# Nanobody variants against an ABM domain-containing protein from Bacteroidales

The target is an ABM domain-containing protein from Bacteroidales: MEKKTIVARAEVLPGKEQEFISKAEPLIQGTRAEEGNISYNLYQNPSNPTAFIFYEEYKDQNAISVHAASAHFQAFGKAIEGLLASELVIESF

The starting nanobody, numbered sequentially along its chain, is: QGQLVESGGGLVQPGGSLRLSCADAGSFFRVLPLGWYRQAPGKERELVARISMKGSTNYADFVKGRFTISRDNAKSTLYLQMNSLKPEDTAMYYCAKIFSVGDSRDFVYWGQGTRVTVSA

In silico complex, binder last:
């Protein structure tokens, strides 16, 4: 069993920062309730407020698969259409 | 759910055309780069075409203007129009959601593929 860390980088359109934060709230709460999630946090760059990262930790790869299939993850993907300046960058460690 | 399903493959003569489709019932369709990959028997899977969130396209050199990638965001569907097909295009064709990774290889989420056979 090997802990997995995900860093997801998002570049948000200027003026859409608060909407992005609001849309992320159900995702954050739902993800933290997943049995396999260790932590799930959204951070905003203080010097570049359109730049965000999600720092995510999971018990194993299966936990990531459960997260990716979750209703709150799918809902977030739809909710942020039109809010991003560029495509998401997702890294797994 | 979230499964990529390819269709439109088949048997075609050299010089023929096929249009591949890929349906994505999941989400994130509009916020990820998407692509088509192919794999011939005994060979490595290789990128055929990539389309960015904003519609910018990139093609492998062997395509040479014969294929066109496009996306229909309303239908959550990715397409590959293949013209002037050659026997060397014979392969399994896969739809992909492409995750960019910093200093690591891209994570690519694949469909099950659709078979394209080009034979005289």
């Amino acid at each position: 069993m090997e802990k997995k860390t995900i860093v997801a980088r998002a570049e948000v359109l200027p003026g859409k920062e608060q909407e992005f934060i609001s849309k992320a709230e159900p995702l954050i709460q739902g993800t933290r309730a997943e049995e396999g999630n260790i932590s799930y946090n959204l951070y905003q760059n203080p010097s570049n407020p359109t730049a965000f990262i999600f720092y995510e930790e999971y018990k194993d790869q299966n936990a990531i698969s459960v997260h990716a299939a979750s209703a709150h993850f799918q809902a977030f993907g739809k909710a942020i259409e039109g809010l991003l300046a560029s495509e998401l960058v997702i890294e797994s460690f | 759910q979230g499964q990529l399903v390819e269709s439109g493959g088949g048997l075609v003569q050299p010089g023929g055309s096929l249009r591949l489709s890929c349906a994505d019932a999941g989400s994130f369709f509009r916020v990820l780069p998407l692509g088509w990959y192919r794999q011939a028997p005994g060979k490595e899977r290789e990128l055929v075409a990539r389309i960015s969130m904003k519609g910018s396209t990139n093609y492998a050199d062997f395509v040479k203007g014969r294929f066109t990638i496009s996306r229909d965001n309303a239908k959550s569907t990715l397409y590959l129009q293949m013209n002037s097909l050659k026997p060397e295009d014979t392969a399994m064709y896969y739809c992909a959601k492409i995750f960019s990774v910093g200093d690591s290889r891209d994570f690519v989420y694949w469909g099950q593929g659709t078979r394209v056979t080009v034979s005289a």

All structures and effects on binding described here are computed predictions, not measurements.

## Met53→Phe and Val101→Pro

In the Met53→Phe, Val101→Pro mutant, predicted recognition of the target is essentially intact. Phe53 in CDR2 keeps methionine's contacts with target Ser86 and Glu87 and adds Ala85. In CDR3, Pro101 settles against target Val89 and Glu91, but neighbouring Ser100 loses its backbone hydrogen bond to target Ile90. Gains and losses may cancel, and the starting design remains the template, the best design so far.

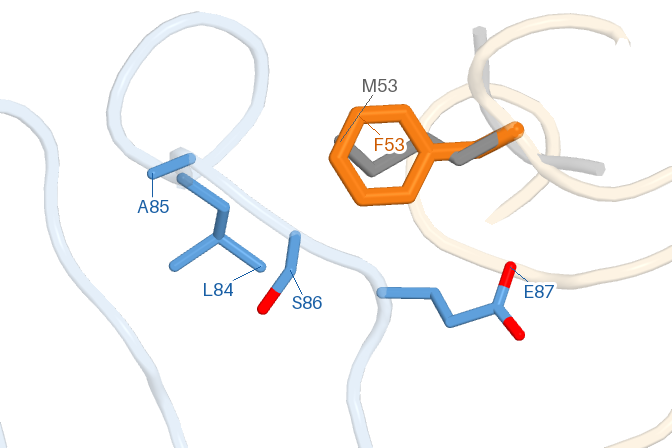
Met53→Phe beside target Ala85, Ser86 and Glu87, with the old side chain gray, the new one orange and target residues blue. These views use one predicted model apiece and draw its polar contacts as dashes; some don't hold up in repeat predictions, and the text doesn't count them.

## Gly26→Ala, Ser27→His, Phe99→Arg and Gly102→Thr

Benchmarked against the template, this mutant ranks lower for predicted binding. It cannot be placed reliably on the target, so we have only the old contacts to reason from. Ser27 in CDR1 hydrogen-bonds to target Gln74, and Phe99 in CDR3 rests on target Ile90. Histidine may crowd the first site, and a charge may suit the hydrophobic second site poorly.

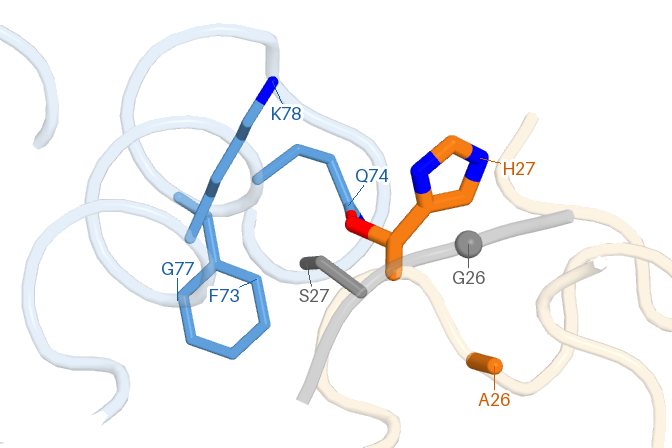
Ser27→His and Gly26→Ala near target Gln74, Gly77 and Lys78.

## Gly26→Ala, Ser52→Thr, Gly102→Ala and Phe107→Gly

Swapping in these four residues is expected to leave a weaker binder, and its pose is uncertain. Binder Gly26, Ser52 and Gly102 only graze the target, whereas Phe107 in CDR3 lies against target Ser92. Losing that ring is a plausible cost, though the mutations are not separated.

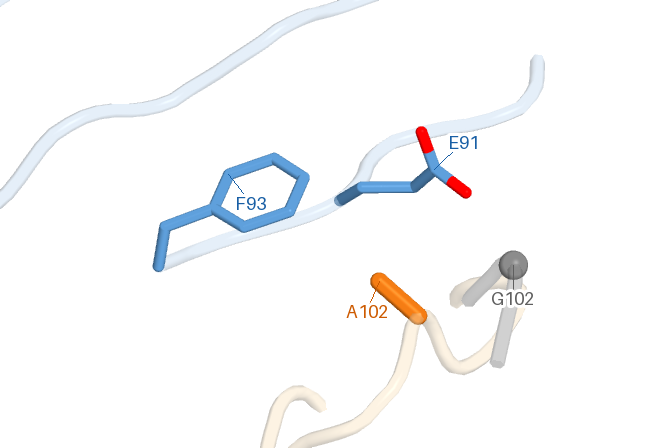
Gly102→Ala near target Glu91 and Phe93.

## Val31→His and Val101→Met

Once Val31→His and Val101→Met are in the sequence, predicted affinity is lower, with no dependable model of the complex. Val31 in CDR1 sits against target Leu84 and Leu88 and pairs with the Leu88 backbone. A larger, polar histidine probably fits badly between the leucines, although Met101 may also contribute.

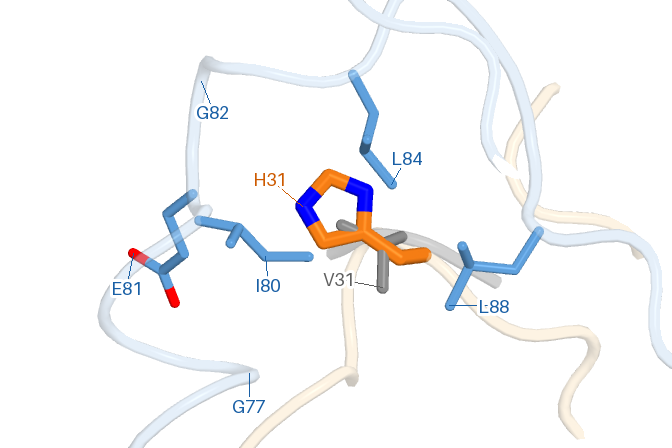
Val31→His among target Ile80, Glu81, Leu84 and Leu88.

## Phe28→Trp and Gly102→Asn

Phe28→Trp with Gly102→Asn yields a binder predicted to grip the target more firmly than the template. Trp28 in CDR1 retains the contacts with target Phe73, Phe76, Gly77 and Leu88, reaches Gln74 and Ile80, and hydrogen-bonds to the Phe73 backbone. Asn102 in CDR3 leans on target Glu91 and bonds to the Ser92 backbone.

The pose shifts, costing binder Val31 and Ser100 their backbone bonds to the target. Either mutation could account for the net gain, and both enter the template.

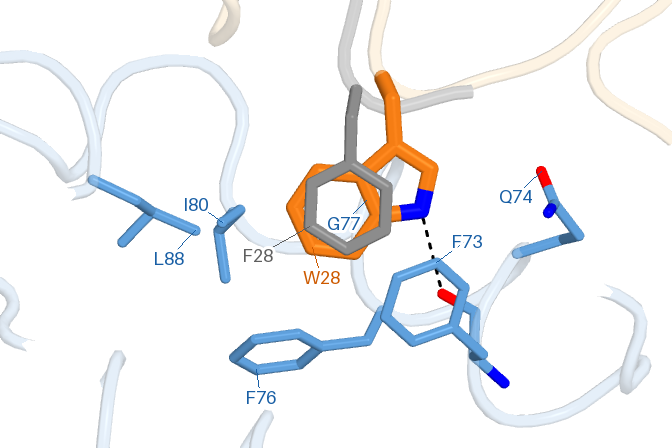
Phe28→Trp among target Phe73, Phe76, Ile80 and Leu88.

## Trp28→Phe, Met53→Phe, Val101→Pro and Ser104→Asp

In this mutant, modelled recognition of the target is poorer. Phe28 gives up tryptophan's extra contacts, and Phe53 loses touch with target Leu84. Val101 pairs with the backbone of target Ile90 in this template, and that bond goes with proline, which has no amide hydrogen. Binder position 104 makes no lasting contact either way, so the cost probably lies among the other three.

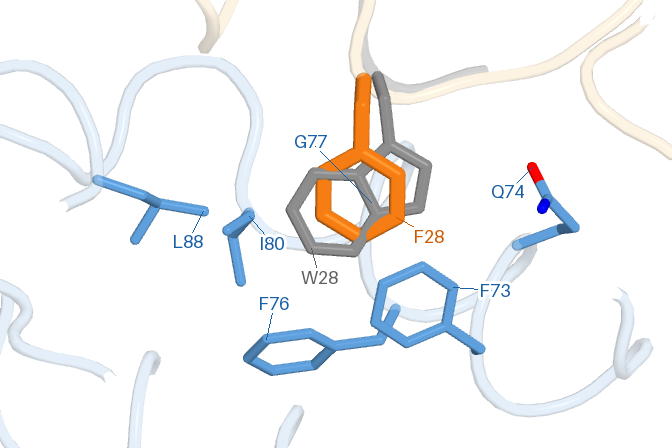
Trp28→Phe beside target Phe73, Gln74, Phe76 and Ile80.

## Ser27→Thr, Pro33→Asn, Met53→Ser and Asp106→Ser

Set against the template, this mutant ranks far lower for predicted binding and has no trustworthy pose. Binder Pro33 and Met53 normally flank target Glu87, with Met53 also covering Leu84 and Ser86, and polar replacements may undo that packing. The contacts of Ser27 with target Gln74 and Asp106 with target Gln61 are also at risk.

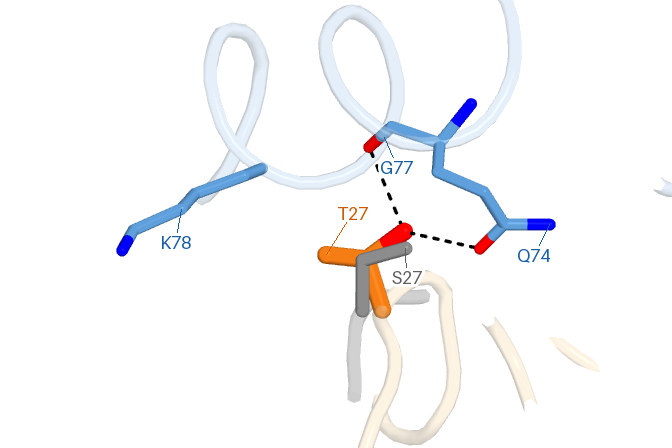
Ser27→Thr beside target Gln74, Gly77 and Lys78.

## Trp28→Phe and Leu32→Val

Swapping in Trp28→Phe and Leu32→Val is predicted to leave about as good a binder. Val32 in CDR1 only brushes target Glu87 and Leu88, but binder Val31 regains its backbone bond to Leu88. That may offset losing the tryptophan contacts and the bond from Asn102 to target Ser92. The template is unchanged.

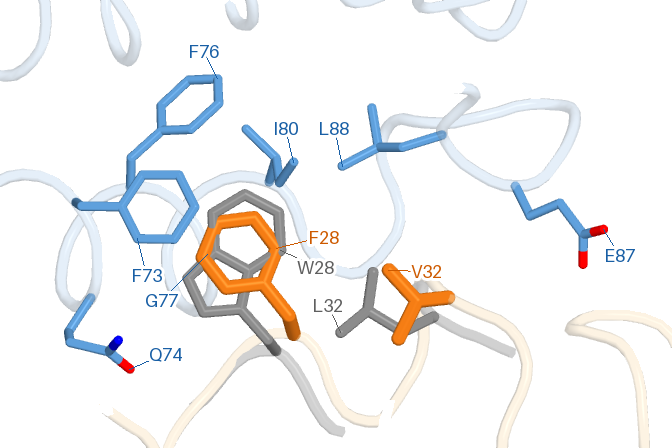
Trp28→Phe and Leu32→Val with target Phe73, Phe76, Glu87 and Leu88.

## Trp28→Phe, Leu32→Val, Ser52→Arg and Val101→Pro

With these four mutations in place, computed affinity is higher, and all pass into the template. Where Ser52 in CDR2 hardly reaches target Glu87, the long, positive arginine forms a salt bridge with it. Pro101 trades the backbone bond to target Ile90 for packing against strand residues Val89 and Glu91.

Only Arg52 and Pro101 distinguish this mutant from the previous one. Proline has already appeared in mutants that gained nothing, so the salt bridge is the likelier explanation, though neither mutation is tested alone.

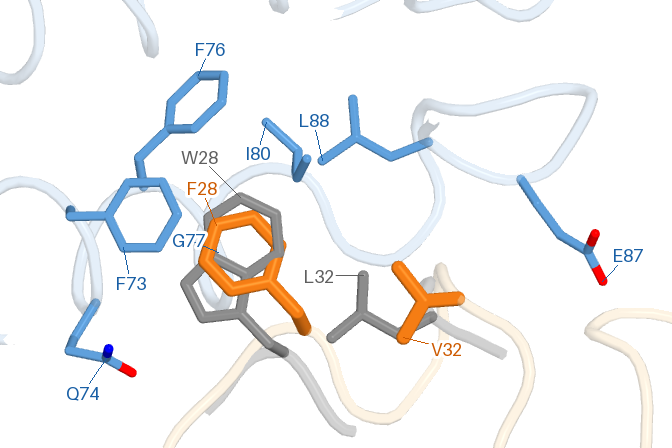
Trp28→Phe and Leu32→Val near target Phe73, Ile80, Glu87 and Leu88.

## Pro33→Ala, Arg52→Ser, Met53→Phe and Ser100→Gly

This combination yields a binder expected to grip far less firmly than the template. Ala33 and Ser52 both make only marginal contact with target Glu87, and the Arg52 salt bridge is gone. Binder Arg50 picks up a bridge to Glu87 and Phe53 keeps its backbone bond, but apparently neither compensates. Gly100 may also loosen CDR3.

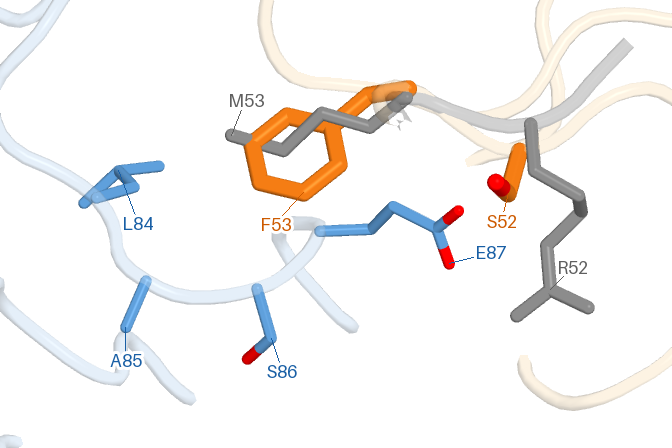
Met53→Phe and Arg52→Ser along target Leu84 to Glu87.

## Phe28→Met

In the Phe28→Met mutant, predicted recognition is far poorer. Methionine still meets target Phe73, Gly77 and Leu88 but misses Phe76. Elsewhere, binder Met53 and Phe99 lose their packing with target Leu84 and Leu88, respectively. Hydrophobicity alone seems insufficient at position 28, where a broad, rigid ring probably fills the site better.

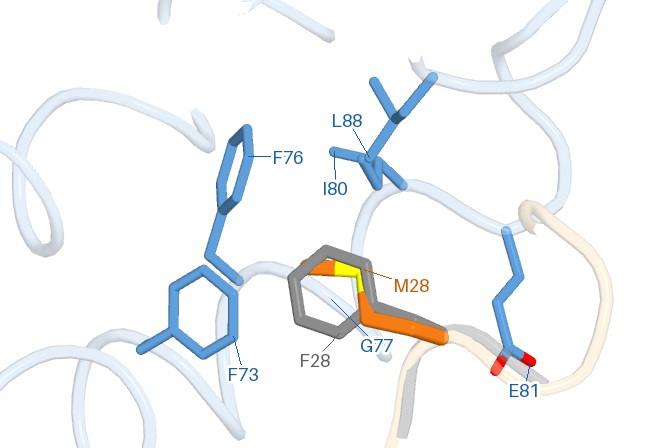
Phe28→Met among target Phe73, Phe76, Gly77 and Leu88.

## Pro101→Ala and Phe107→Pro

Compared with the template, the Pro101→Ala, Phe107→Pro mutant ranks lower for modelled binding. Phe107 spans target Ile6, Ile90, Glu91 and Ser92, while Pro101 covers Val89 and Glu91. Their smaller replacements merely skim these strands, suggesting that CDR3 needs bulk at one or both positions.

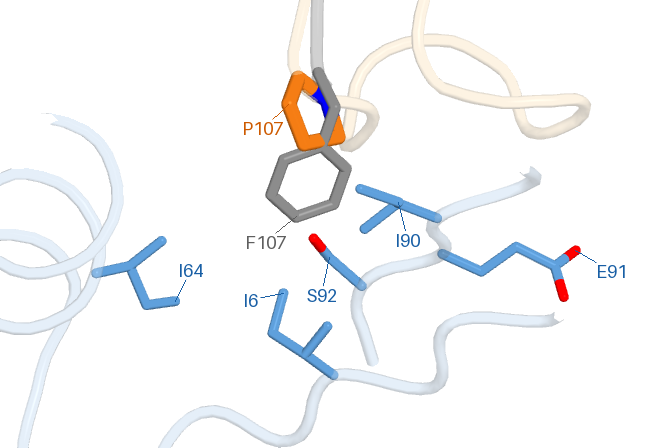
Phe107→Pro over target Ile6, Ile90, Glu91 and Ser92.

## Tyr109→Trp

Swapping in Tyr109→Trp is expected to leave a roughly equal binder. At the end of CDR3, tryptophan keeps tyrosine's contact with target Ala68 and extends to Phe73. The added contact brings no evident benefit, and the template keeps tyrosine.

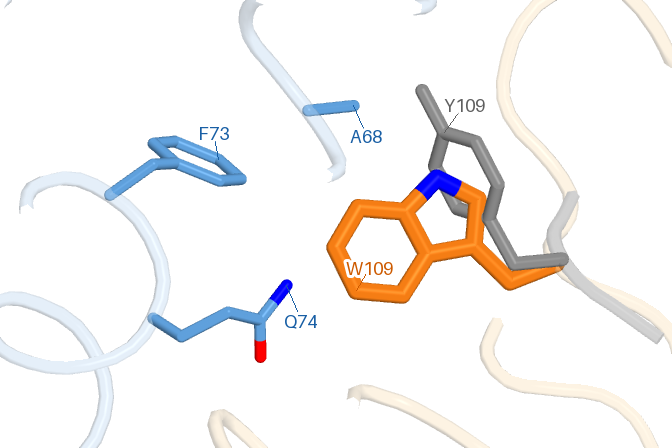
Tyr109→Trp beside target Ala68, Phe73 and Gln74.

## Phe28→Asp

Once Phe28→Asp is in the sequence, predicted affinity is far lower, and no convincing pose emerges. Aspartate removes the ring and would bury a negative charge among target Phe73, Phe76 and Leu88. Taken with the methionine and tryptophan mutants, this points to a site that favors an aromatic side chain.

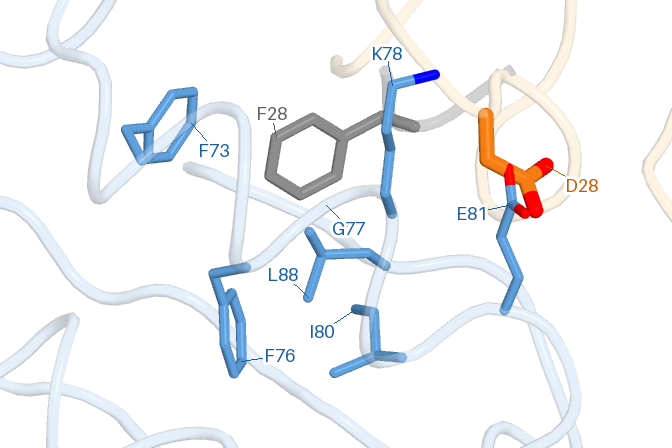
Phe28→Asp, laid onto the template's pose, near target Phe73, Phe76 and Leu88.

## Ser100→Val

Ser100→Val yields a binder modelled as holding the target less firmly. Both side chains make only glancing contact with target Ile90, so the contacts do not explain the drop.

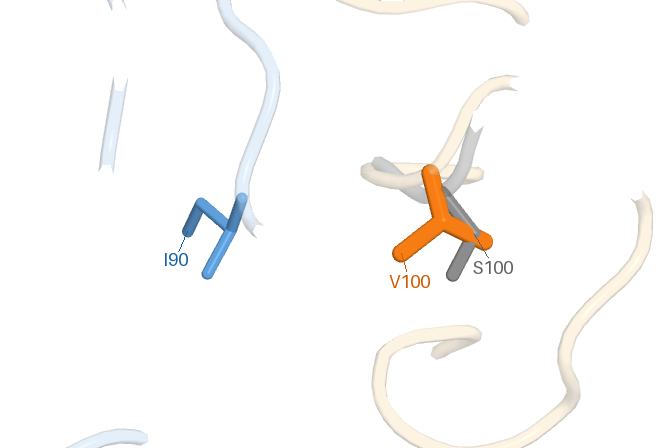
Ser100→Val beside target Ile90.

## Asn102→Gly

In the Asn102→Gly mutant, predicted recognition is better, and glycine returns to the template. Asn102 no longer bonds to target Ser92 in this background, and neither residue touches the target consistently. The contacts offer no explanation, but glycine's backbone freedom may help the loop turn after Pro101.

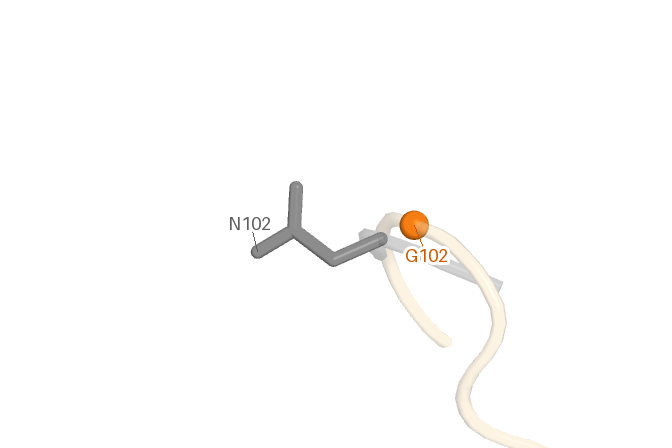
Asn102→Gly, with no target residue close enough to be drawn.

## Pro33→Ser, Lys54→Thr, Ser100→Ile and Tyr109→Val

Benchmarked against the new template, this mutant ranks far lower for predicted binding. Ser33 swaps packing for a hydrogen bond to target Glu87, and Ile100 gains contact with target Ile90. However, Thr54 loses lysine's bond to the target Ala85 backbone, and Val109 falls short of target Ala68. Binder Phe99, Pro101 and Phe107 also shed contacts, perhaps because isoleucine displaces CDR3.

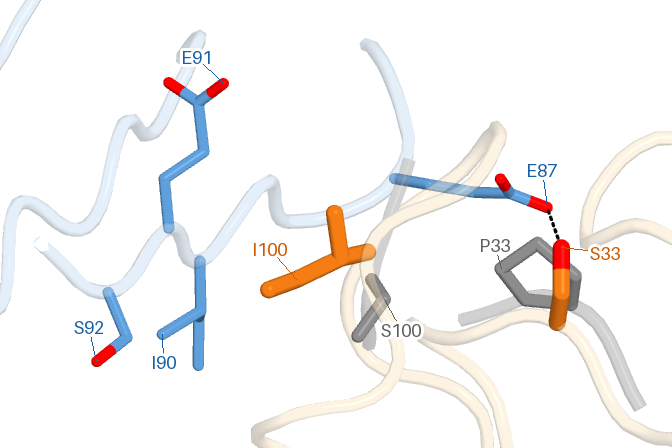
Ser100→Ile and Pro33→Ser near target Glu87, Ile90 and Glu91.

## Ser27→Tyr and Ser100→Leu

Swapping in Ser27→Tyr and Ser100→Leu is predicted to leave a far weaker binder. Tyr27 still touches target Gln74 but loses serine's hydrogen bonds to it, along with the contacts to Gly77 and Lys78. Leu100 presses against target Ile90 and Glu91, while binder Phe99 loses its backbone bond to Ile90 and Pro101 leaves target Val89. Extra bulk at either position may spoil a close fit.

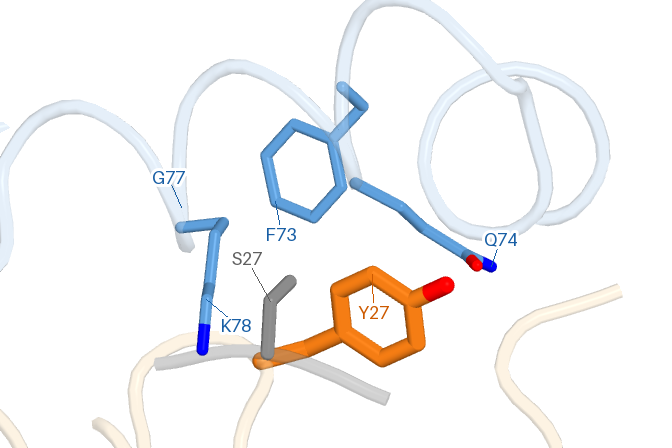
Ser27→Tyr beside target Gln74, Gly77 and Lys78.

## The best design and what the target wants

The best design is the template that follows Asn102→Gly: QGQLVESGGGLVQPGGSLRLSCADAGSFFRVVPLGWYRQAPGKERELVARIRMKGSTNYADFVKGRFTISRDNAKSTLYLQMNSLKPEDTAMYYCAKIFSPGDSRDFVYWGQGTRVTVSA

It differs from the start by Leu32→Val, Ser52→Arg and Val101→Pro, ranks far higher for predicted binding, and has a confidently modelled interface.

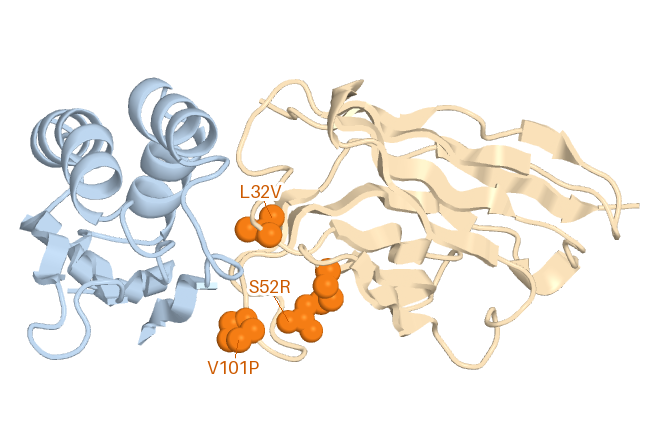
The final complex, with the target pale blue, the binder pale orange and the side chains that differ from the start as orange spheres.

Against the target helix bearing Phe73 and Phe76, the predictions favor an aromatic ring at binder position 28, with phenylalanine sufficient. They also favor a small hydrogen-bonding serine at 27, facing target Gln74, and a compact valine at 31, by target Leu84 and Leu88.

Around the target loop, the favored arrangement surrounds Glu87 with binder Pro33, Met53 and a positive Arg52, while Lys54 bonds to the target Ala85 backbone. Along the strand from target Val89 to Ser92, it uses nonpolar rings at binder positions 99, 101 and 107, with the Phe99 backbone paired to target Ile90. Serine at 100 and glycine at 102 suit this CDR3, and either tyrosine or tryptophan serves at 109.

The clearest things to avoid, because single mutants isolate them, are methionine or aspartate at 28, valine at 100 and, in this loop, asparagine at 102. The combined mutants argue more tentatively against bulk at 27 or 100, polar residues at 31 or 99, removing the ring at 107, and thinning the contacts around target Glu87.